# Reading a nanobody interface on histidinol-phosphatase

Histidinol-phosphatase is an enzyme of histidine biosynthesis. The site considered here combines helices, strands and loops, offering a nanobody nonpolar patches, exposed backbone and several charged side chains.

Target sequence: MAAQAARLEADIALAQALADASGRAIRPYFRAAFDQQVKSDASPVTQADREAEAAIRALLERERPQDGIIGEEYGEERADAERVWVLDPIDGTRSFIAGRPIFGTLIALLEQGRPILGVIDQPISGERWIGAVGRSTLLNGAPVRSRRDRPLNQAIFATTAPWFCPAFETLQQKTGDTLLGGDCYNYALLASGQVDLVIEEGLKLYDYAALVPVVEGAGGVMTDWSGAPLGLGGSGQVVAAANVALLAEALPLLESSRN

Starting nanobody: EVQLVESGGGVVQPGGSLRLSCAASGFDFRFANMYWYRQAAGIERELIASINMFGVIDYVDSVKGRFTISRDNSENTMYLQMNSLRAEDTGLYYCAAKEPNYLDGENTTYWGQGTLVTVSS

In silico complex, binder last:
Amino acid sequence: MAAQAARLEADIALAQALADASGRAIRPYFRAAFDQQVKSDASPVTQADREAEAAIRALLERERPQDGIIGEEYGEERADAERVWVLDPIDGTRSFIAGRPIFGTLIALLEQGRPILGVIDQPISGERWIGAVGRSTLLNGAPVRSRRDRPLNQAIFATTAPWFCPAFETLQQKTGDTLLGGDCYNYALLASGQVDLVIEEGLKLYDYAALVPVVEGAGGVMTDWSGAPLGLGGSGQVVAAANVALLAEALPLLESSRN
Amino acid sequence: EVQLVESGGGVVQPGGSLRLSCAASGFDFRFANMYWYRQAAGIERELIASINMFGVIDYVDSVKGRFTISRDNSENTMYLQMNSLRAEDTGLYYCAAKEPNYLDGENTTYWGQGTLVTVSS
């Protein structure tokens, strides 16, 4: 127990260092001058993503050479290891390209396939959400909690775009308000008690692994559209709700859209 | 083989207390979201309290302030301390566990057999 707690503290400290390294790689590309952006064969967001993931991987190889890595840009390394880091340095590439500071660096640690740690880091605003096993979610070191008192008809529903949510019109009509855009930032706002329901499809492991500890450590719940846990081989259809009661109200509305 | 075994049920007078236990085996308890449900006669099983793998606790309104859920990961056991019991708390109390695995996609809910709580004057 004491040894596991000490390991978790070291994991959290490392995850924060990884987010710092990612942010240092990303910031020079955000809203950068046009001539700097067109000097390579890759787009600026692709360069930022690759440099950030490379920086994260360099630190992981130095500090945790036996841990596995699953990342969007460079793929898998030691993915059968007991402990696997799951990386998406820029989630929300369209927001990044548009210069909207609502993309995020996503870092998760899986132990035996379970998401024991997740970080959502916004390197422009300096906002950092951390969820970890046995702990409440923190925003910049302060506890946050999902909202607990809104039924569906008063809920704030968010999705990145209507075409990622086949039930969009129904949810818009059944909820209290609708927000468009936001990618991973919507889940961070849900954990902070500002958004009640986030629904979208097309997510890969590196898009949701970090979100789960952040949302669920704040009292929310994340499932697929059948109410089952997320994971590889799944549909990529995700719902996050501020609480279980709200999830139960939302799931029937997704029934005809499930893969 | 996953097993959840509830204990601690019994007959108690209104205003009394009981402590339920749910002993778990066959999975890594640290990674389980744990739940207490109750079922009164003729009524559907209802969730009354939960404690997730991150330690976040939730209660339904009818038990808030009277019931306390806790978990001891070193003992692989979840508890429900029930105080100020009322006649309407009578029923079968079930523990449940959900253990997701993101790499293999398993998503089963496991149930115990239940322990009977009777509150009668």

All structures and binding effects described here come from computation, not measurement. Numbering runs sequentially along each chain rather than following an antibody scheme.

The nanobody starts with all three binding loops, or CDRs, on the target. CDR1 lies by target Glu111, CDR2 around Val133 and Gly217, and CDR3 between the stretches containing Gly113 and Pro229. Each candidate is made from, and compared with, the best design so far, called the parent.

## CDR3 and CDR2: the nonpolar contacts

Problem: If Leu103Ser is made in CDR3, would you call the result a stronger or weaker binder?

Solution: Weaker, by prediction. Binder Leu103 rests against target Leu110 and Gly113, and the serine candidate has no reliable pose. A small polar side chain probably cannot supply that nonpolar contact.

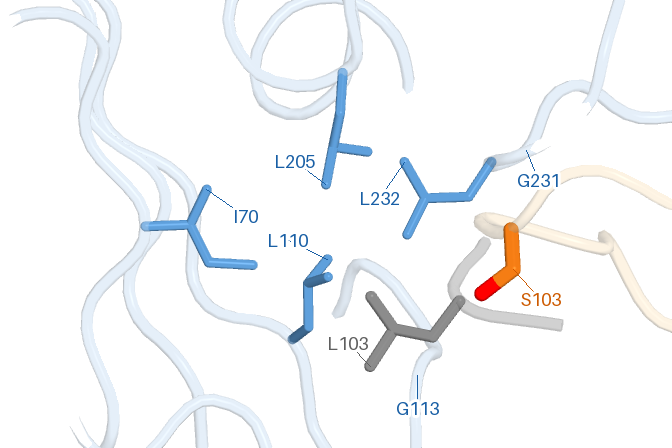
Leu103Ser overlaid on the parent's pose near target Leu110 and Gly113, with the old side chain gray, the new one orange and target residues blue. In every panel, a dashed line is a polar contact in that particular model; a bond that most other predictions lack is treated as absent in the text.

Problem: Can I order Phe54Val, in CDR2, without worrying about losing binding?

Solution: No, predicted binding drops sharply. The binder's ring touches target Ala132, Val133, Pro213, Glu216 and Gly217. The candidate cannot be placed with confidence, but valine seems too short to span that patch.

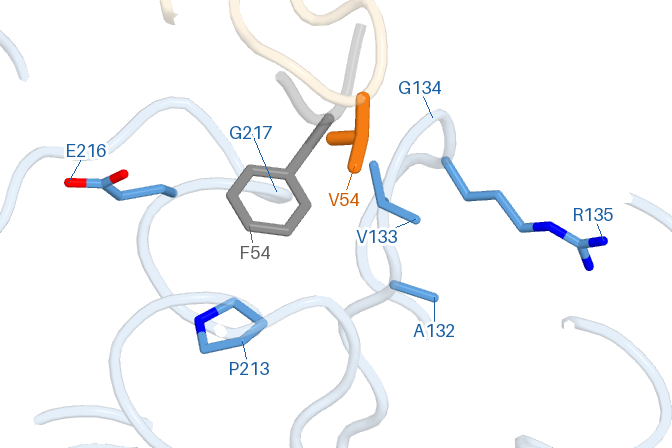
Phe54Val on the parent's pose, beside target Val133, Pro213 and Glu216.

Problem: Does the nanobody bind the target better with Phe54Tyr?

Solution: Yes, it is predicted to bind better. Tyrosine keeps the ring contacts and adds a hydrogen bond to the backbone of target Pro115. That may outweigh losing a backbone bond to target Arg135 and the contact between binder Met53 and target Val133. This candidate becomes the parent.

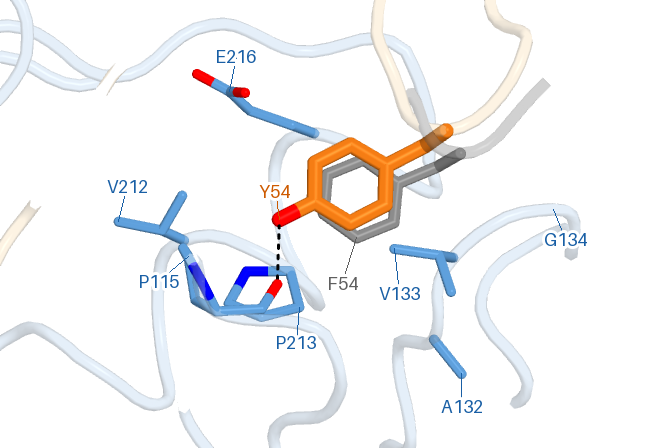
Phe54Tyr among target Pro115, Val133 and Pro213.

Problem: Would you expect a stronger or weaker binder from Tyr54Leu + Val56Trp in CDR2?

Solution: Much weaker, in the model. Leucine removes the ring and its hydroxyl, while tryptophan adds bulk where binder Val56 meets target Gly217 and Gly219. No dependable pose emerges, and either replacement could be responsible.

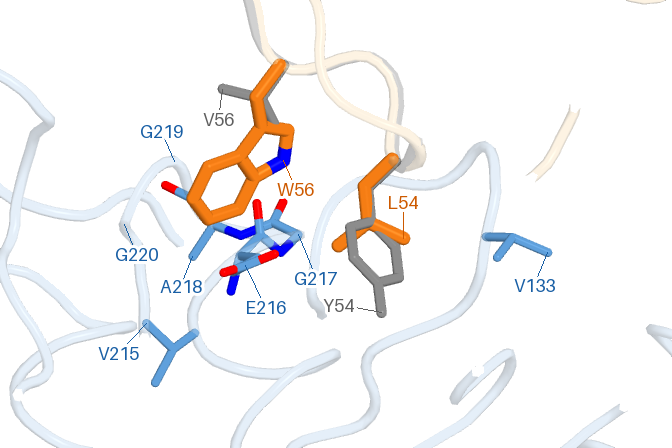
Tyr54Leu + Val56Trp on the parent's pose, near target Val133, Gly217 and Gly219.

Problem: Can I make Asn107Ser in CDR3 without giving up binding?

Solution: No, binding is expected to fall. Binder Asn107 touches target Pro229 and hydrogen-bonds to its backbone. The shorter serine may not reach as well, though its placement is uncertain.

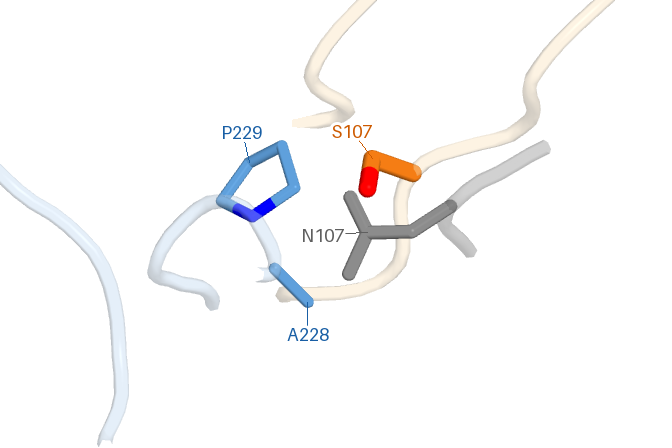
Asn107Ser on the parent's pose, beside target Ala228 and Pro229.

Problem: Does Tyr102Leu, in CDR3, improve binding?

Solution: Yes, predicted binding improves. Leucine keeps the backbone hydrogen bonds with target Gly113 and Leu232 and still touches Pro115 and Leu230, but trades Tyr208, Val212 and Gly231 for Leu110 and Ala209. A compact aliphatic group may fit this nonpolar surface better.

Elsewhere, binder Met53 regains target Val133, binder Asn101 gains target Gly113, and binder Pro100 leaves target Pro229. Leu102 is carried forward.

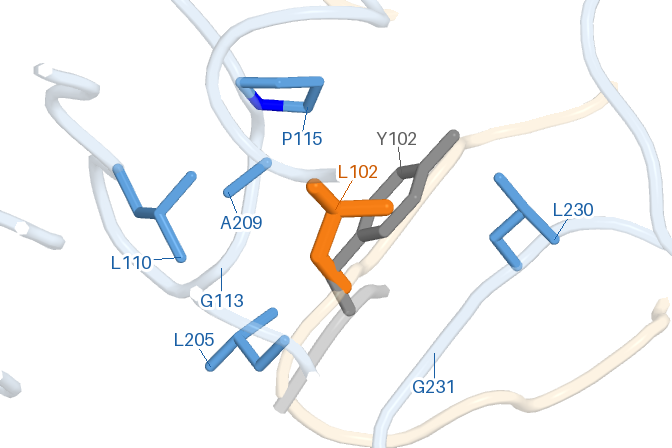
Tyr102Leu among target Leu110, Pro115, Ala209 and Leu230.

## Around target Gly113 and Val133

Problem: With Asn101Leu in CDR3, is the binder stronger or weaker?

Solution: Far weaker, as computed. Asparagine lies against target Gly113, whereas leucine contacts Arg114. A hydrophobic side chain may be poorly suited to this polar stretch.

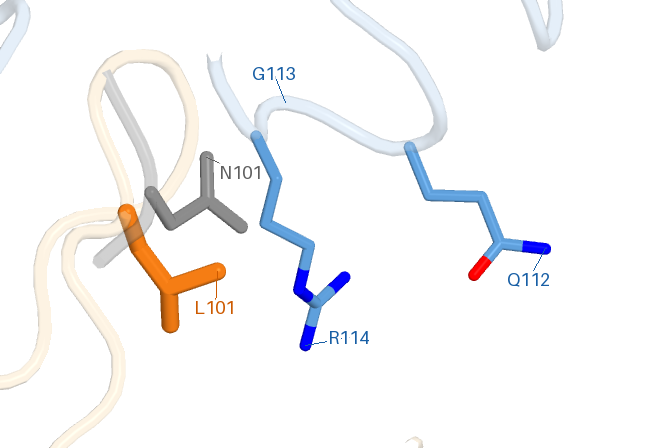
Asn101Leu beside target Gln112, Gly113 and Arg114.

Problem: Is Met53Tyr + Asp58Lys, in CDR2, safe to order?

Solution: No, a large loss of binding is predicted. In the parent, Met53 leans on target Val133 and Asp58 forms a salt bridge with target Arg148. Lysine could repel that arginine, and tyrosine could crowd the valine. The pose is unresolved, and the two effects cannot be separated.

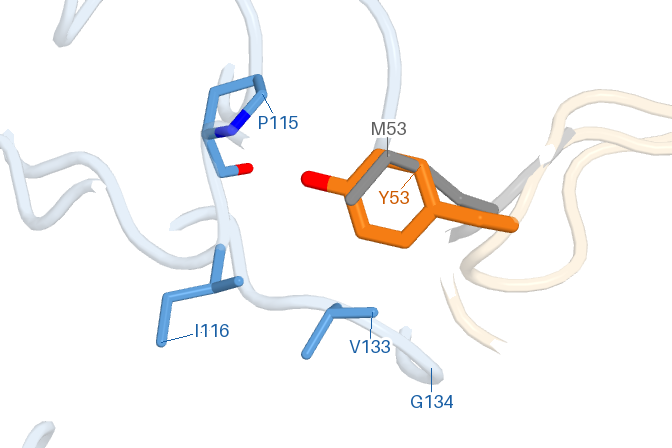
Met53Tyr on the parent's pose, near target Pro115, Ile116 and Val133.

Problem: Does the nanobody bind better with Tyr54Glu?

Solution: No, modelled binding is much worse. The parent's ring covers the patch around target Val133 and Pro213. There is no trustworthy new pose, but glutamate would remove that cover and bring negative charge near target Glu216.

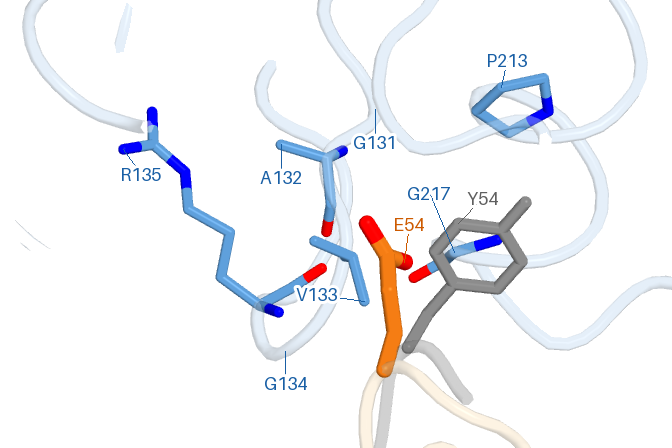
Tyr54Glu on the parent's pose, among target Ala132, Val133 and Pro213.

Problem: If Asn101Thr is made, would you call the binder stronger or weaker?

Solution: Weaker, by prediction. Threonine exchanges asparagine's packing against target Gly113 for a hydrogen bond to its backbone, and touches Arg114. It costs less than leucine, which suggests that polarity helps here, yet a new hydrogen bond does not guarantee a gain.

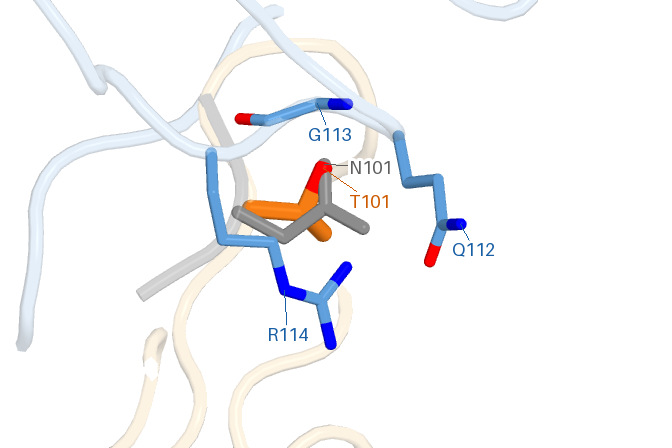
Asn101Thr beside target Gln112, Gly113 and Arg114.

Problem: Can I order Tyr54Ser and count on keeping binding?

Solution: No, expected binding falls steeply. Serine retains a hydroxyl but lacks the ring that meets target Val133 and Pro213 and carries that hydroxyl toward Pro115. With no reliable pose to inspect, lost reach and packing are the likely explanation.

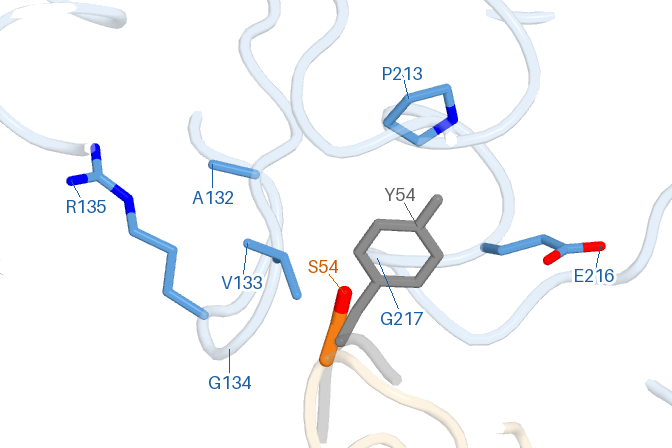
Tyr54Ser on the parent's pose, near target Val133, Pro213 and Glu216.

## CDR3 beside target Pro115 and Pro229

Problem: Does the nanobody bind better with Pro100Thr + Asn107Ser?

Solution: Yes, it is predicted to bind far better. The contacts at these positions do not explain why: before and after, binder residue 100 touches target Pro115 and residue 107 touches target Pro229.

Removing proline's backbone constraint might let CDR3 settle differently. However, Pro100Thr is never tried alone, and Asn107Ser alone is unfavorable in an earlier parent, so the credit belongs to the pair. Both enter the parent.

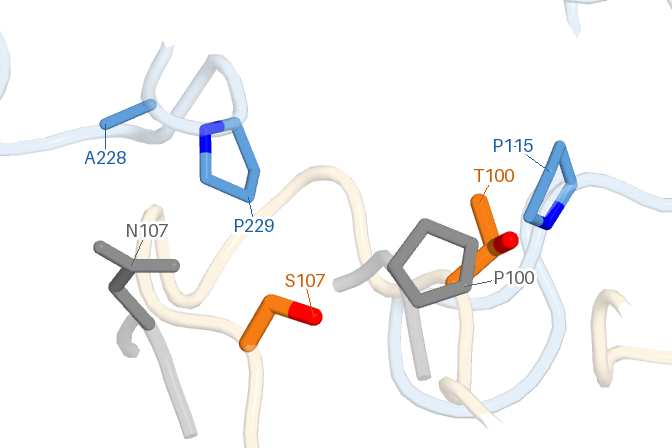
Pro100Thr + Asn107Ser with target Pro115, Ala228 and Pro229.

## CDR2 against the helix at target Pro213

Problem: Would Tyr54Phe make this parent stronger or weaker?

Solution: Much weaker, in the model. Phenylalanine touches the same target patch, but the backbone hydrogen bond with target Ser136 disappears, as does the contact of binder framework Ser74 with target Met1. The hydroxyl appears to matter, although this parent lacks the earlier bond to target Pro115, so the contacts explain the drop only partly.

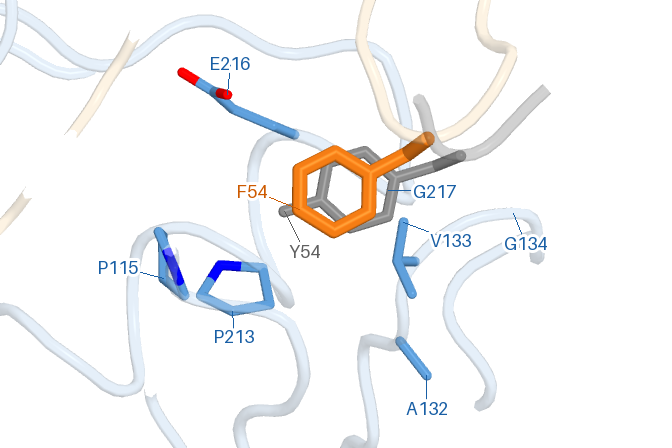
Tyr54Phe among target Pro115, Val133 and Pro213.

Problem: Can I order Tyr54Arg without risking binding?

Solution: No, computed binding drops heavily. Tyrosine lays a flat ring between target Val133 and Pro213. Arginine is long but flexible and charged, probably a poor match for that surface, and its candidate has no well-defined pose.

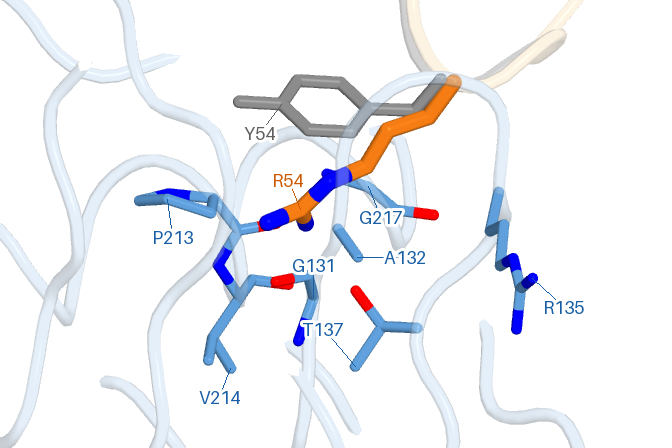
Tyr54Arg on the parent's pose, near target Ala132, Arg135 and Pro213.

Problem: Is binding any better with Tyr54Asp?

Solution: No, it is predicted to be far worse. The new geometry is uncertain, but aspartate, like glutamate, presumably forfeits the ring contacts while placing a negative charge near target Glu216.

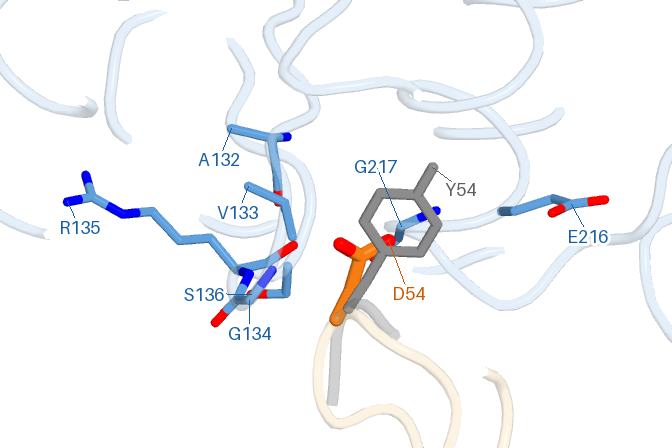
Tyr54Asp on the parent's pose, beside target Val133, Ser136 and Glu216.

## The middle of CDR3

Problem: Does Asp104Ser give a stronger or weaker binder?

Solution: Weaker, as modelled. Binder Asp104 only grazes target Gly231, and serine makes no consistent contact. So small a change hardly explains the loss; aspartate may instead support the loop's shape.

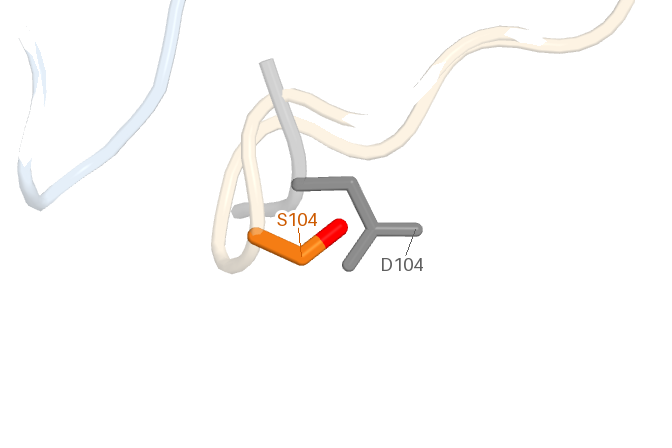
Asp104Ser, with no target residue close enough to be drawn.

Problem: Can I order Leu102Tyr without worrying about binding?

Solution: No, the predicted loss is large. In this parent, Leu102 touches target Pro115, Ala209 and Val212, and its backbone hydrogen-bonds with Gly113 and Tyr208. Tyrosine instead touches target Arg114 and Pro115, with a backbone bond to Leu232.

Its neighbors suffer too: binder Asn101 loses target Gln112 and Gly113, and binder Leu103 loses target Leu110. The larger ring seems to displace the loop, and Leu102 stays.

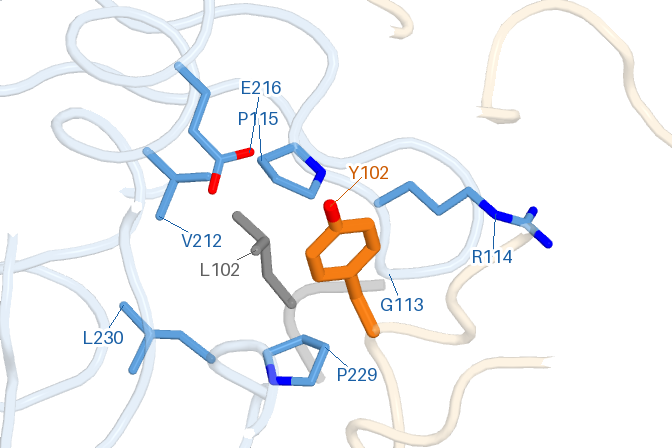
Leu102Tyr among target Gly113, Arg114, Pro115 and Val212.

## The whole interface

The best design carries Phe54Tyr + Pro100Thr + Tyr102Leu + Asn107Ser. It is predicted to bind far better than the start, through a confidently modelled interface.

Final nanobody: EVQLVESGGGVVQPGGSLRLSCAASGFDFRFANMYWYRQAAGIERELIASINMYGVIDYVDSVKGRFTISRDNSENTMYLQMNSLRAEDTGLYYCAAKETNLLDGESTTYWGQGTLVTVSS

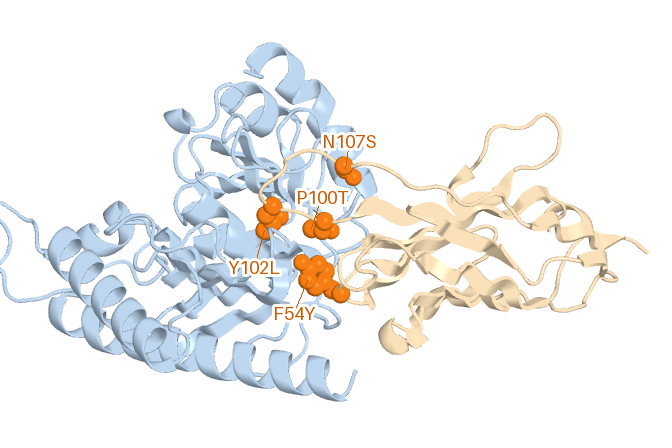
The final complex, with the target pale blue, the binder pale orange and side chains that differ from the start as orange spheres.

What does this target want from a binder? The predictions favor tyrosine at binder position 54, against target Val133 and Pro213, and leucines at 102 and 103, on the nonpolar surface around target Pro115 and Leu110. Shape appears to count as well as hydrophobicity, since tyrosine suits position 54 but loses to leucine at 102.

Around these anchors, they favor binder Asn101 beside the backbone of target Gln112 and Gly113, Asp104 despite its scant contact, and Thr100 paired with Ser107. Binder Met53, Val56 and Asp58 are sensible to keep, although each is replaced only in combination. The salt bridge from binder Arg30 to target Glu111 persists but is untested.

The predictions argue against small, charged or hydroxyl-free side chains at 54, leucine or threonine at 101, tyrosine at 102, and serine at 103 or 104.